# Substitutions in a minibinder directed at a putative pterin-4-alpha-carbinolamine dehydratase

The starting design was a 76-residue helical minibinder that lay with its fourth helix against the target, a putative pterin-4-alpha-carbinolamine dehydratase from Pseudomonadota.

Target sequence: MSLATERCIPDAPAMPVDDTVKLAAAQLDDWQVIGPQLEKTFRFGNFHETMALVNAIAWIAHSQDHHPDLEVDYNRCRVIWSTHSAGGLTRNDFICAARVDALFPDSDTE

Starting design: GEEEEEEEEVTKETVRALLEAMEEGQFSEVLKSLGLKPEPYYNVLKELAEEVDDEEEAWQVSVLLDLLEIIIRRQQ

The two are predicted to dock like this:
């Protein structure tokens, strides 16, 4: 089952750390697990494209009722998923990261 | 010569199907599997954006417009 097609749920439990690392490696594209955070930095050629990603992420966050932290420059955006109320990463963090990955058709091209 | 492609295949109905695919996390897969050029979808989507009254639908439309614009620019 693809993570990108799952939906976030309220009160998702924190995952064991080993499970978070395995899930990121198995189903996400270049996301890093760093403590209680799941993050990836995206780069673009200009600010317009950078903000287009931000708008898409905002829509995902709204639709899933789960929100990231964002660090935005003119040509990059660092996206950080976490679940503060759970005290650790939850499946919701991974669902949202996978939905962000699903926005890009180039993920199948190396 | 005057050679213009007919764009009847890309309609407001087909664009709405792409919006649904985006909500389901399948946007890039659907676009690839249909073998579609993004530009006809972008043009029809801009027309649809002028008709949308619902704020959440308008937001979703703006997201799709932005994504298609990125895809189109990268193909150039």
């Amino acid at each position: 089952m693809s993570l990108a097609t799952e939906r976030c749920i309220p009160d998702a439990p924190a995952m064991p750390v080993d499970d978070t690392v395995k899930l990121a490696a198995a189903q996400l594209d270049d996301w890093q697990v760093i403590g209680p955070q799941l993050e990836k930095t995206f780069r673009f050629g200009n600010f317009h494209e950078t903000m287009a990603l931000v708008n898409a992420i905002a829509w995902i966050a709204h639709s899933q009722d789960h929100h990231p932290d964002l660090e935005v420059d003119y040509n990059r955006c660092r996206v950080i998923w976490s679940t503060h109320s759970a005290g650790g990463l939850t499946r919701n963090d991974f669902i949202c990261a996978a939905r962000v990955d699903a926005l890009f058709p180039d993920s199948d091209t190396e | 010569g005057e050679e213009e492609e007919e764009e009847e295949e890309v309609t407001k109905e087909t664009v709405r199907a792409l919006l649904e695919a985006m909500e389901e996390g399948q946007f890039s897969e659907v676009l690839k599997s249909l073998g579609l050029k993004p530009e006809p979808y972008y043009n029809v989507l801009k027309e649809l954006a002028e008709e949308v009254d619902d704020e959440e639908e308008a937001w979703q439309v703006s997201v799709l417009l932005d994504l298609l614009e990125i895809i189109i620019r990268r193909q150039q």

Binder helix 4 followed the target helix that runs from His48 through His62, and also reached target Leu103 and Pro105. From binder helix 1, Glu23 met target Trp59 and Arg99, while from helix 2, Ser28 and Lys32 met target Ala102 and Pro105, respectively.

All structures and effects on binding described here came from computation rather than experiment. Each trial was compared with its parent, the best design up to that point.

## 1. Gln60 to Tyr

Binder Gln60, in helix 4, rested against target Trp59. The prediction for its change to Tyr was that binding deteriorated. The variant could not be placed reliably on the target, perhaps because the rigid ring fitted poorly beside the tryptophan. The parent was kept.

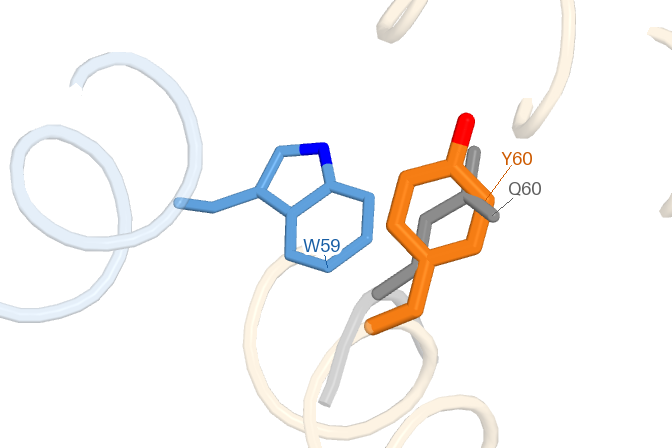
Binder Gln60 to Tyr beside target Trp59, with the old side chain in gray, the new one in orange and the target in blue. Throughout, dashed lines are the polar contacts of just the one model drawn; only those that persist from model to model count as bonds in the text.

## 2. Val63 to Met and Asp66 to Ile

In binder helix 4, Val63 sat against target Asn55, Ala56 and Trp59, while Asp66 touched target Ala52 and hydrogen-bonded to Asn55. Swapping in Met and Ile, respectively, left a much weaker predicted binder, which was discarded. No dependable binding mode emerged. Crowding by the longer methionine or loss of the hydrogen bond could have been responsible.

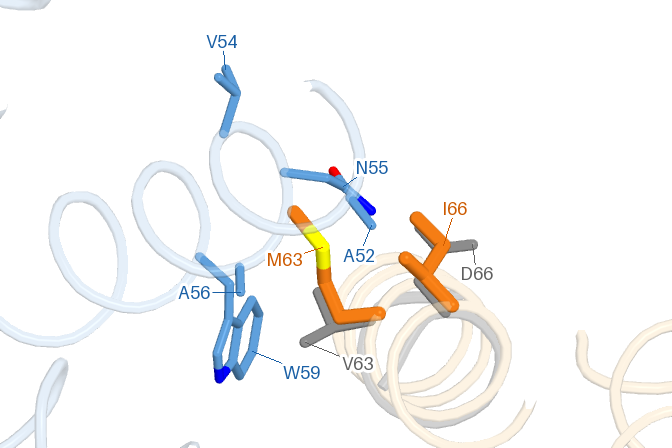
Binder Val63 to Met and Asp66 to Ile, overlaid on the parent's pose near target Ala52, Asn55, Ala56 and Trp59.

## 3. Leu67 to Val and Arg73 to Lys

Binder Leu67 contacted target Leu103, and Arg73, further along helix 4, only grazed target Glu49. When Val and Lys replaced them, binding was predicted to strengthen, and both were carried forward.

Val67 still met target Leu103, and Lys73 formed a salt bridge with target Glu49. Binder Ile70 traded target Glu49 for Phe104, and binder Leu36 reached target Pro105. Charge pairing and better-matched nonpolar surfaces may both have helped, although neither substitution was tested alone.

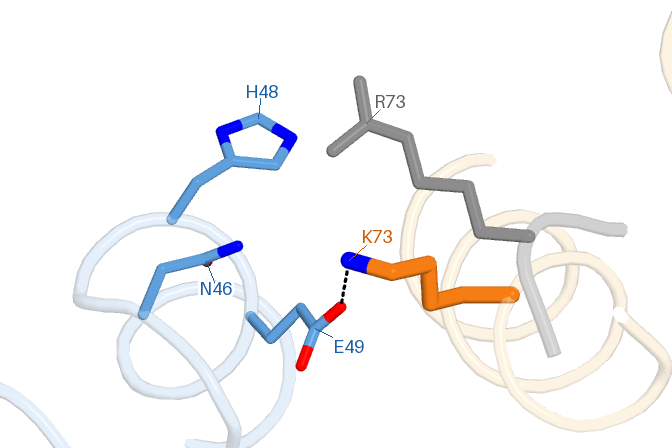
Binder Arg73 to Lys with target Asn46, His48 and Glu49.

## 4. Leu19 to Ala

Binder Leu19, in helix 1, had no lasting contact with the target. With Ala in its place, computed binding was enhanced, and the variant became the parent. Ala19 did not engage the target either, but binder Glu23 gained a hydrogen bond and packing with target Trp59. The smaller side chain may have let helix 1 settle more favorably.

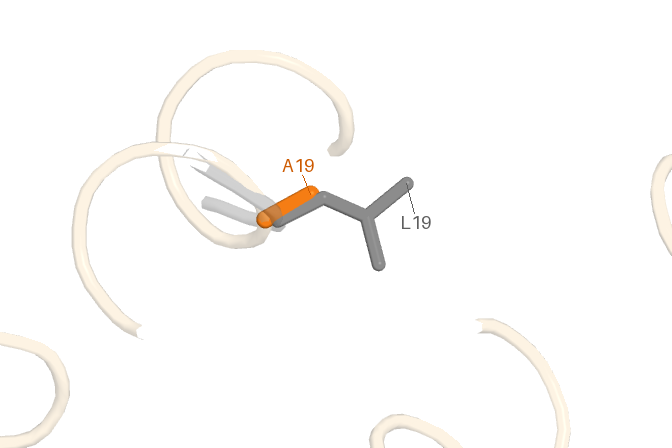
Binder Leu19 to Ala, with no target residue near enough to draw.

## 5. Lys12 to Ile, Trp59 to Arg and Glu69 to Leu

Binder Lys12, in helix 1, lay outside the interface. In helix 4, binder Trp59 hydrogen-bonded to target Asn55 and leaned on target Ala58, Trp59 and His62, while binder Glu69 hydrogen-bonded to target His48. The modelled effect of the three substitutions on binding was favorable, and all were retained.

Ile12 remained uninvolved, Arg59 merely brushed target Trp59, and Leu69 lay against target Glu49. Binder Met22 now reached target Ala56 and Trp59, and binder Ser28 gained a hydrogen bond to the backbone of target Phe104. Removing the bulky tryptophan may have allowed a fit that outweighed the lost contacts, but no single substitution could be credited.

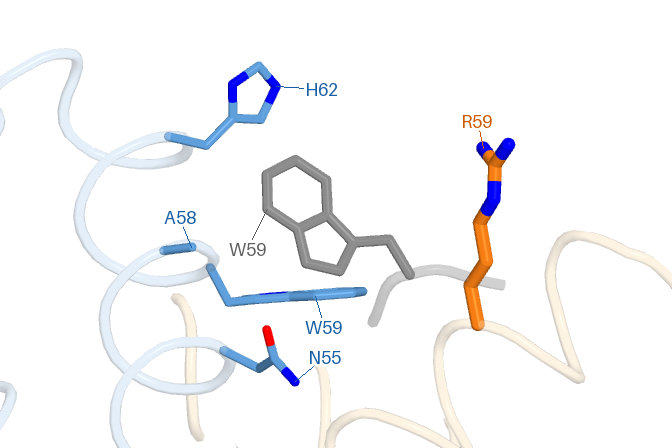
Binder Trp59 to Arg with target Asn55, Ala58, Trp59 and His62.

## 6. Tyr41 to Phe and Glu50 to Lys

Binder Tyr41 and Glu50, both in helix 3, made no persistent contact with the target. The variant built with Phe and Lys was predicted to bind about as well as the parent, which was kept. The new side chains also stayed out of the interface, which probably explained the tolerance.

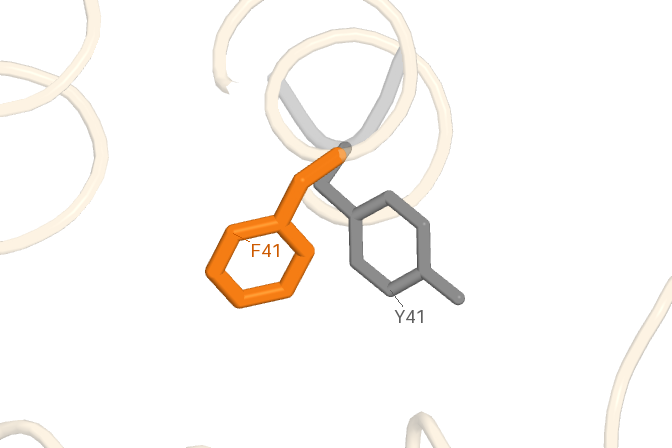
Binder Tyr41 to Phe, with no target residue in drawing range.

## 7. Asn43 to Glu and Asp53 to Lys

Neither binder Asn43, in helix 3, nor Asp53, in a loop, engaged the target. For the changes to Glu and Lys, the computed result was that binding held roughly steady, and they were not adopted. Neither new charge found a stable partner on the target, so both presumably mattered little.

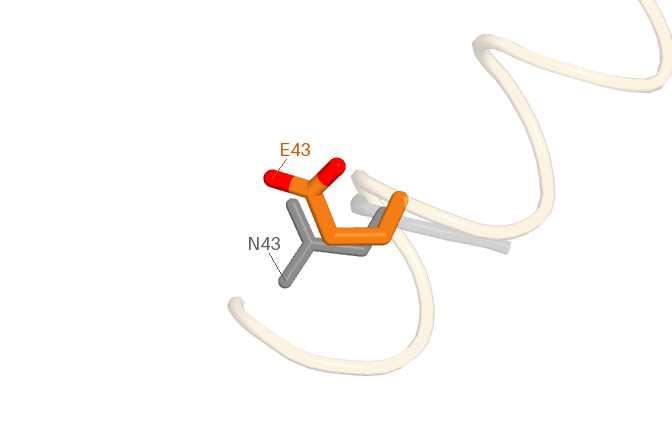
Binder Asn43 to Glu, with no target residue close enough to show.

## 8. Glu23 to Asn and Ile70 to Arg

Binder Glu23 hydrogen-bonded to target Trp59 and, through its backbone, to Arg99. Binder Ile70, in helix 4, nestled among target Phe44, Ala52, Leu53 and Phe104. Introducing Asn and Arg gave a far weaker predicted binder, and the parent stood.

The variant had no well-defined position on the target. Forcing a long, charged side chain into a hydrophobic patch was a likely cause, though the shorter Asn23 may also have fallen short of target Trp59.

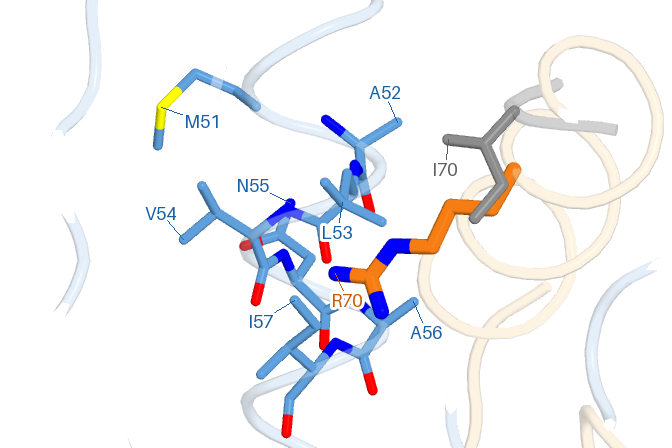
Binder Ile70 to Arg, overlaid on the parent's pose beside target Met51 through Ile57.

## 9. Gly1 to Asn and Glu39 to Arg

Binder Gly1, at the amino terminus, and Glu39, in helix 3, had no regular target partners. When Asn and Arg were introduced, binding was expected to persist essentially unchanged, and the parent was kept. Both positions remained outside the interface, the probable reason that even a charge reversal was tolerated.

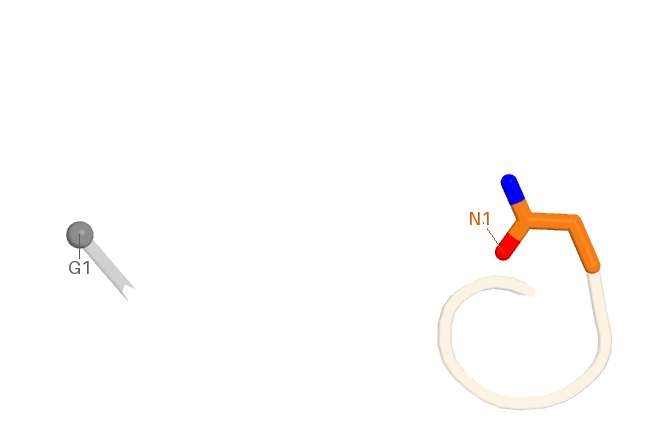
Binder Gly1 to Asn, with the parent overlaid on the variant's pose and no target residue near enough to draw.

## 10. Glu24 to Trp and Val67 to Leu

Binder Glu24, in helix 1, skimmed target Ala4, Thr5, Arg7 and Arg99, and binder Val67 touched target Leu103. With Trp and Leu applied, predicted binding was sharply reduced, and both were dropped.

Trp24 lay against target Arg7, and Leu67 still met target Leu103. Some contacts appeared elsewhere, but binder Met22 lost target Ala56, binder Gln26 lost target Thr5, and binder Ser28 lost its hydrogen bond to target Phe104. Added bulk may have shifted the binder, and removing a negative charge near the target arginines may have added to the cost.

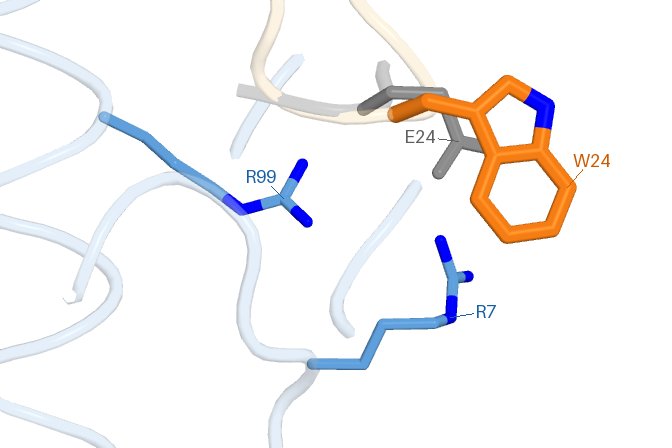
Binder Glu24 to Trp with target Arg7 and Arg99.

## 11. Leu18 to Phe, Ser28 to Ala and Glu39 to Arg

Binder Leu18, in helix 1, and Glu39 were outside the interface. Binder Ser28 touched target Phe104, bonded through its hydroxyl to the backbone of target Ala102 and Phe104, and shared a main-chain hydrogen bond with Ala102. The computed effect of the three substitutions was strongly detrimental, and none was kept.

Ala28 preserved the main-chain bond and touched target Phe104 and Pro105, but the hydroxyl bonds were gone. Phe18 and Arg39 found no partners, and binder Gln26, Arg74 and Gln75 lost packing. The missing hydroxyl was a plausible cause, possibly along with the bulk of Phe18, whereas Arg39 had been tolerated in trial 9.

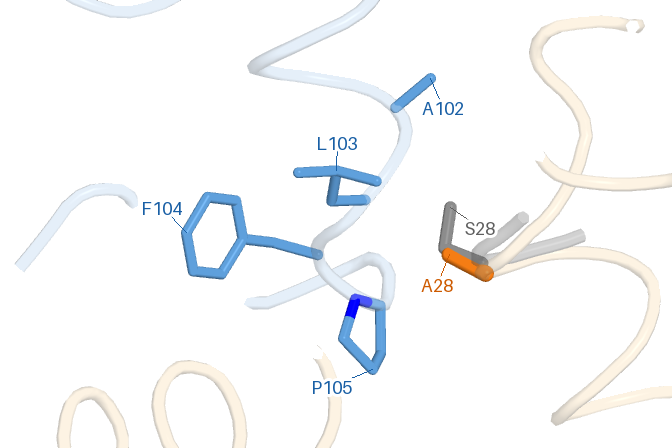
Binder Ser28 to Ala with target Ala102, Leu103, Phe104 and Pro105.

## 12. Gln75 to Leu

Binder Gln75, in the terminal loop, lay against target Arg43 and Phe44 and shared a main-chain hydrogen bond with Arg43. The Leu variant built from the parent was the weaker predicted binder and was set aside.

Leu75 kept those contacts, so they did not explain the decline. Neighboring binder Arg74 lost contact with target Phe42, and binder Ser28 lost packing against target Phe104, suggesting an indirect effect.

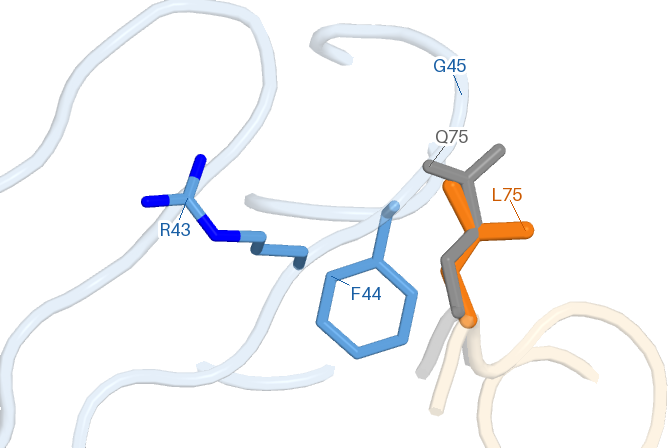
Binder Gln75 to Leu with target Arg43, Phe44 and Gly45.

## 13. Val63 to Leu, Asp66 to His and Lys73 to Ile

Along binder helix 4, Val63 touched target Trp59, Asp66 met target Ala52 and hydrogen-bonded to Asn55, and Lys73 lay against target Glu49. The prediction for Leu, His and Ile together was that binding deteriorated severely, so the parent remained.

No reliable complex was obtained. As in trial 2, enlarging Val63 while replacing Asp66 may have spoiled the close fit between helices, though losing the positive charge beside target Glu49 could also have contributed.

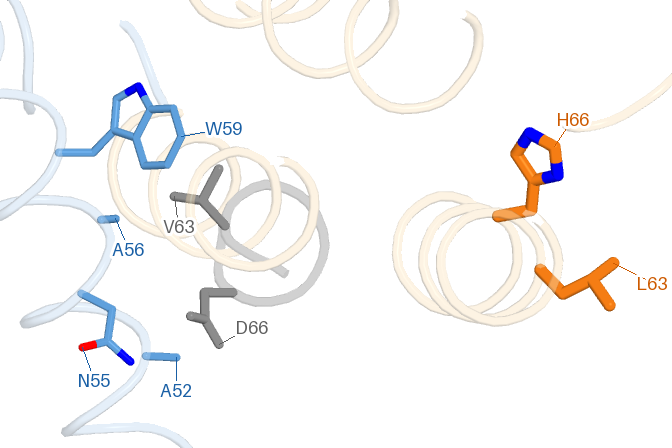
Binder Val63 to Leu and Asp66 to His, overlaid on the parent's pose near target Ala52, Asn55, Ala56 and Trp59.

## 14. Ser28 to Ala and Val30 to Leu

In binder helix 2, Ser28 bonded to the backbone of target Ala102 and Phe104, whereas Val30 had no consistent target partner. Swapping in Ala and Leu left a much weaker modelled binder, which was rejected. Its placement on the target was uncertain. A second large loss involving Ala28 pointed toward the serine hydroxyl, although that substitution was never isolated.

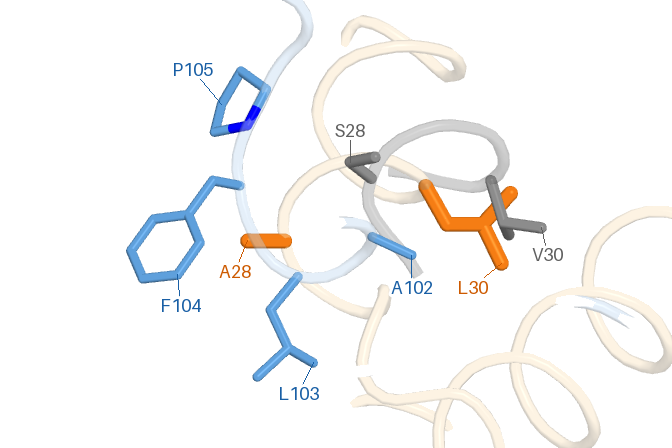
Binder Ser28 to Ala and Val30 to Leu, overlaid on the parent's pose beside target Ala102 through Pro105.

## 15. Leu18 to Phe

Binder Leu18 made no sustained contact with the target. When Phe alone replaced it, binding was predicted to weaken, and Leu was kept. Phe18 also stayed off the target, yet binder Met22 and Gln26 lost target Ala56 and Thr5, respectively. The larger ring may have disturbed the seating of helix 1, which could account for part of the greater loss in trial 11.

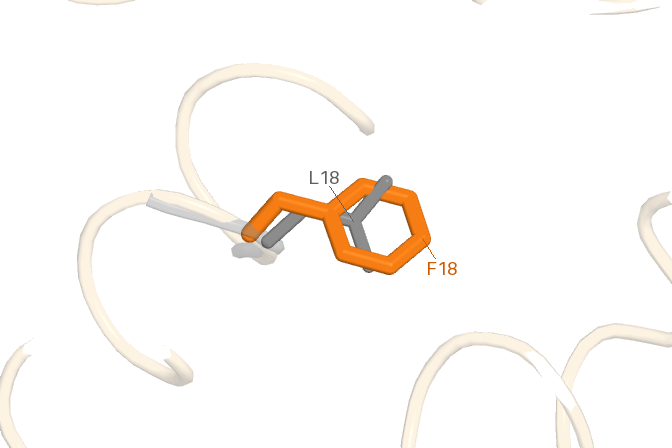
Binder Leu18 to Phe, with no target residue close enough to appear.

## 16. Lys32 to Ala and Gln75 to Tyr

In the parent, binder Lys32 of helix 2 no longer touched the target steadily, while binder Gln75 engaged target Arg43 and Phe44. With Ala and Tyr applied, expected binding was greatly reduced, and neither was adopted. The variant lacked a trustworthy docked arrangement. Together with trial 12, this suggested that position 75 disfavored more hydrophobic side chains, but a role for Ala32 could not be excluded.

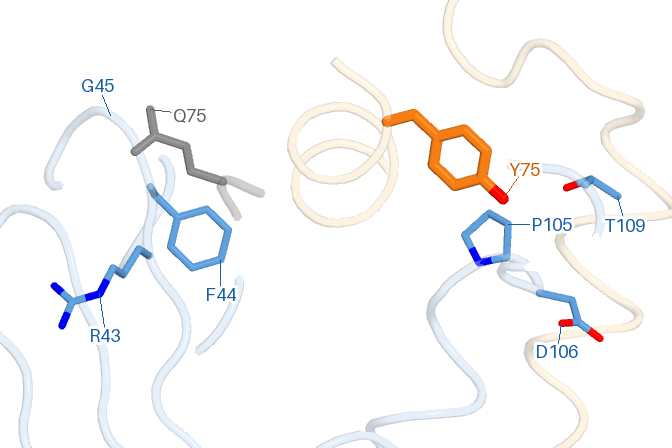
Binder Gln75 to Tyr, overlaid on the parent's pose near target Arg43, Phe44, Gly45 and Pro105.

## The final design and what the target favored

The best design arose in trial 5 and was predicted to bind far better than the start. It carried Lys12 to Ile, Leu19 to Ala, Trp59 to Arg, Leu67 to Val, Glu69 to Leu and Arg73 to Lys.

Final design: GEEEEEEEEVTIETVRALAEAMEEGQFSEVLKSLGLKPEPYYNVLKELAEEVDDEEEARQVSVLLDVLLIIIKRQQ

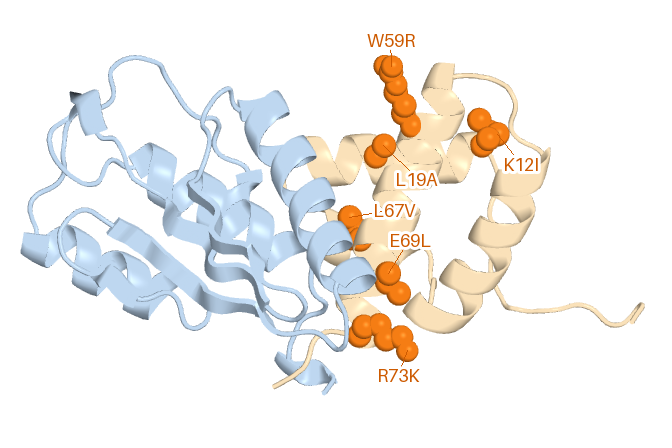
The whole final complex, with the target in pale blue, the binder in pale orange and side chains that differ from the start as orange spheres.

The predictions favored a nonpolar center with compact side chains on helix 4: binder Val63 against target Trp59, Val67 against target Leu103, and Ile70 among target Phe44, Ala52, Leu53 and Phe104. Binder Met22, Phe27 and Ile71 extended this surface, with Leu69 and Lys73 beside target Glu49.

Around that center, the predictions favored hydrogen-bonding residues: binder Ser28 for the backbone of target Ala102 and Phe104, Asp66 for target Asn55, Glu23 for target Trp59 and Arg99, and Gln75 alongside target Arg43. Away from direct contact, they preferred the smaller option at binder positions 18 and 19 and were indifferent to the helix 3 changes tried.

The substitutions most clearly disfavored, each tested alone, were Tyr at binder position 60, Leu at 75 and Phe at 18. On the less direct evidence of combined substitutions, the predictions also argued against added bulk at 24, 63 or 67, a positive charge at 70, and removing the polar side chains of Glu23, Ser28 or Asp66.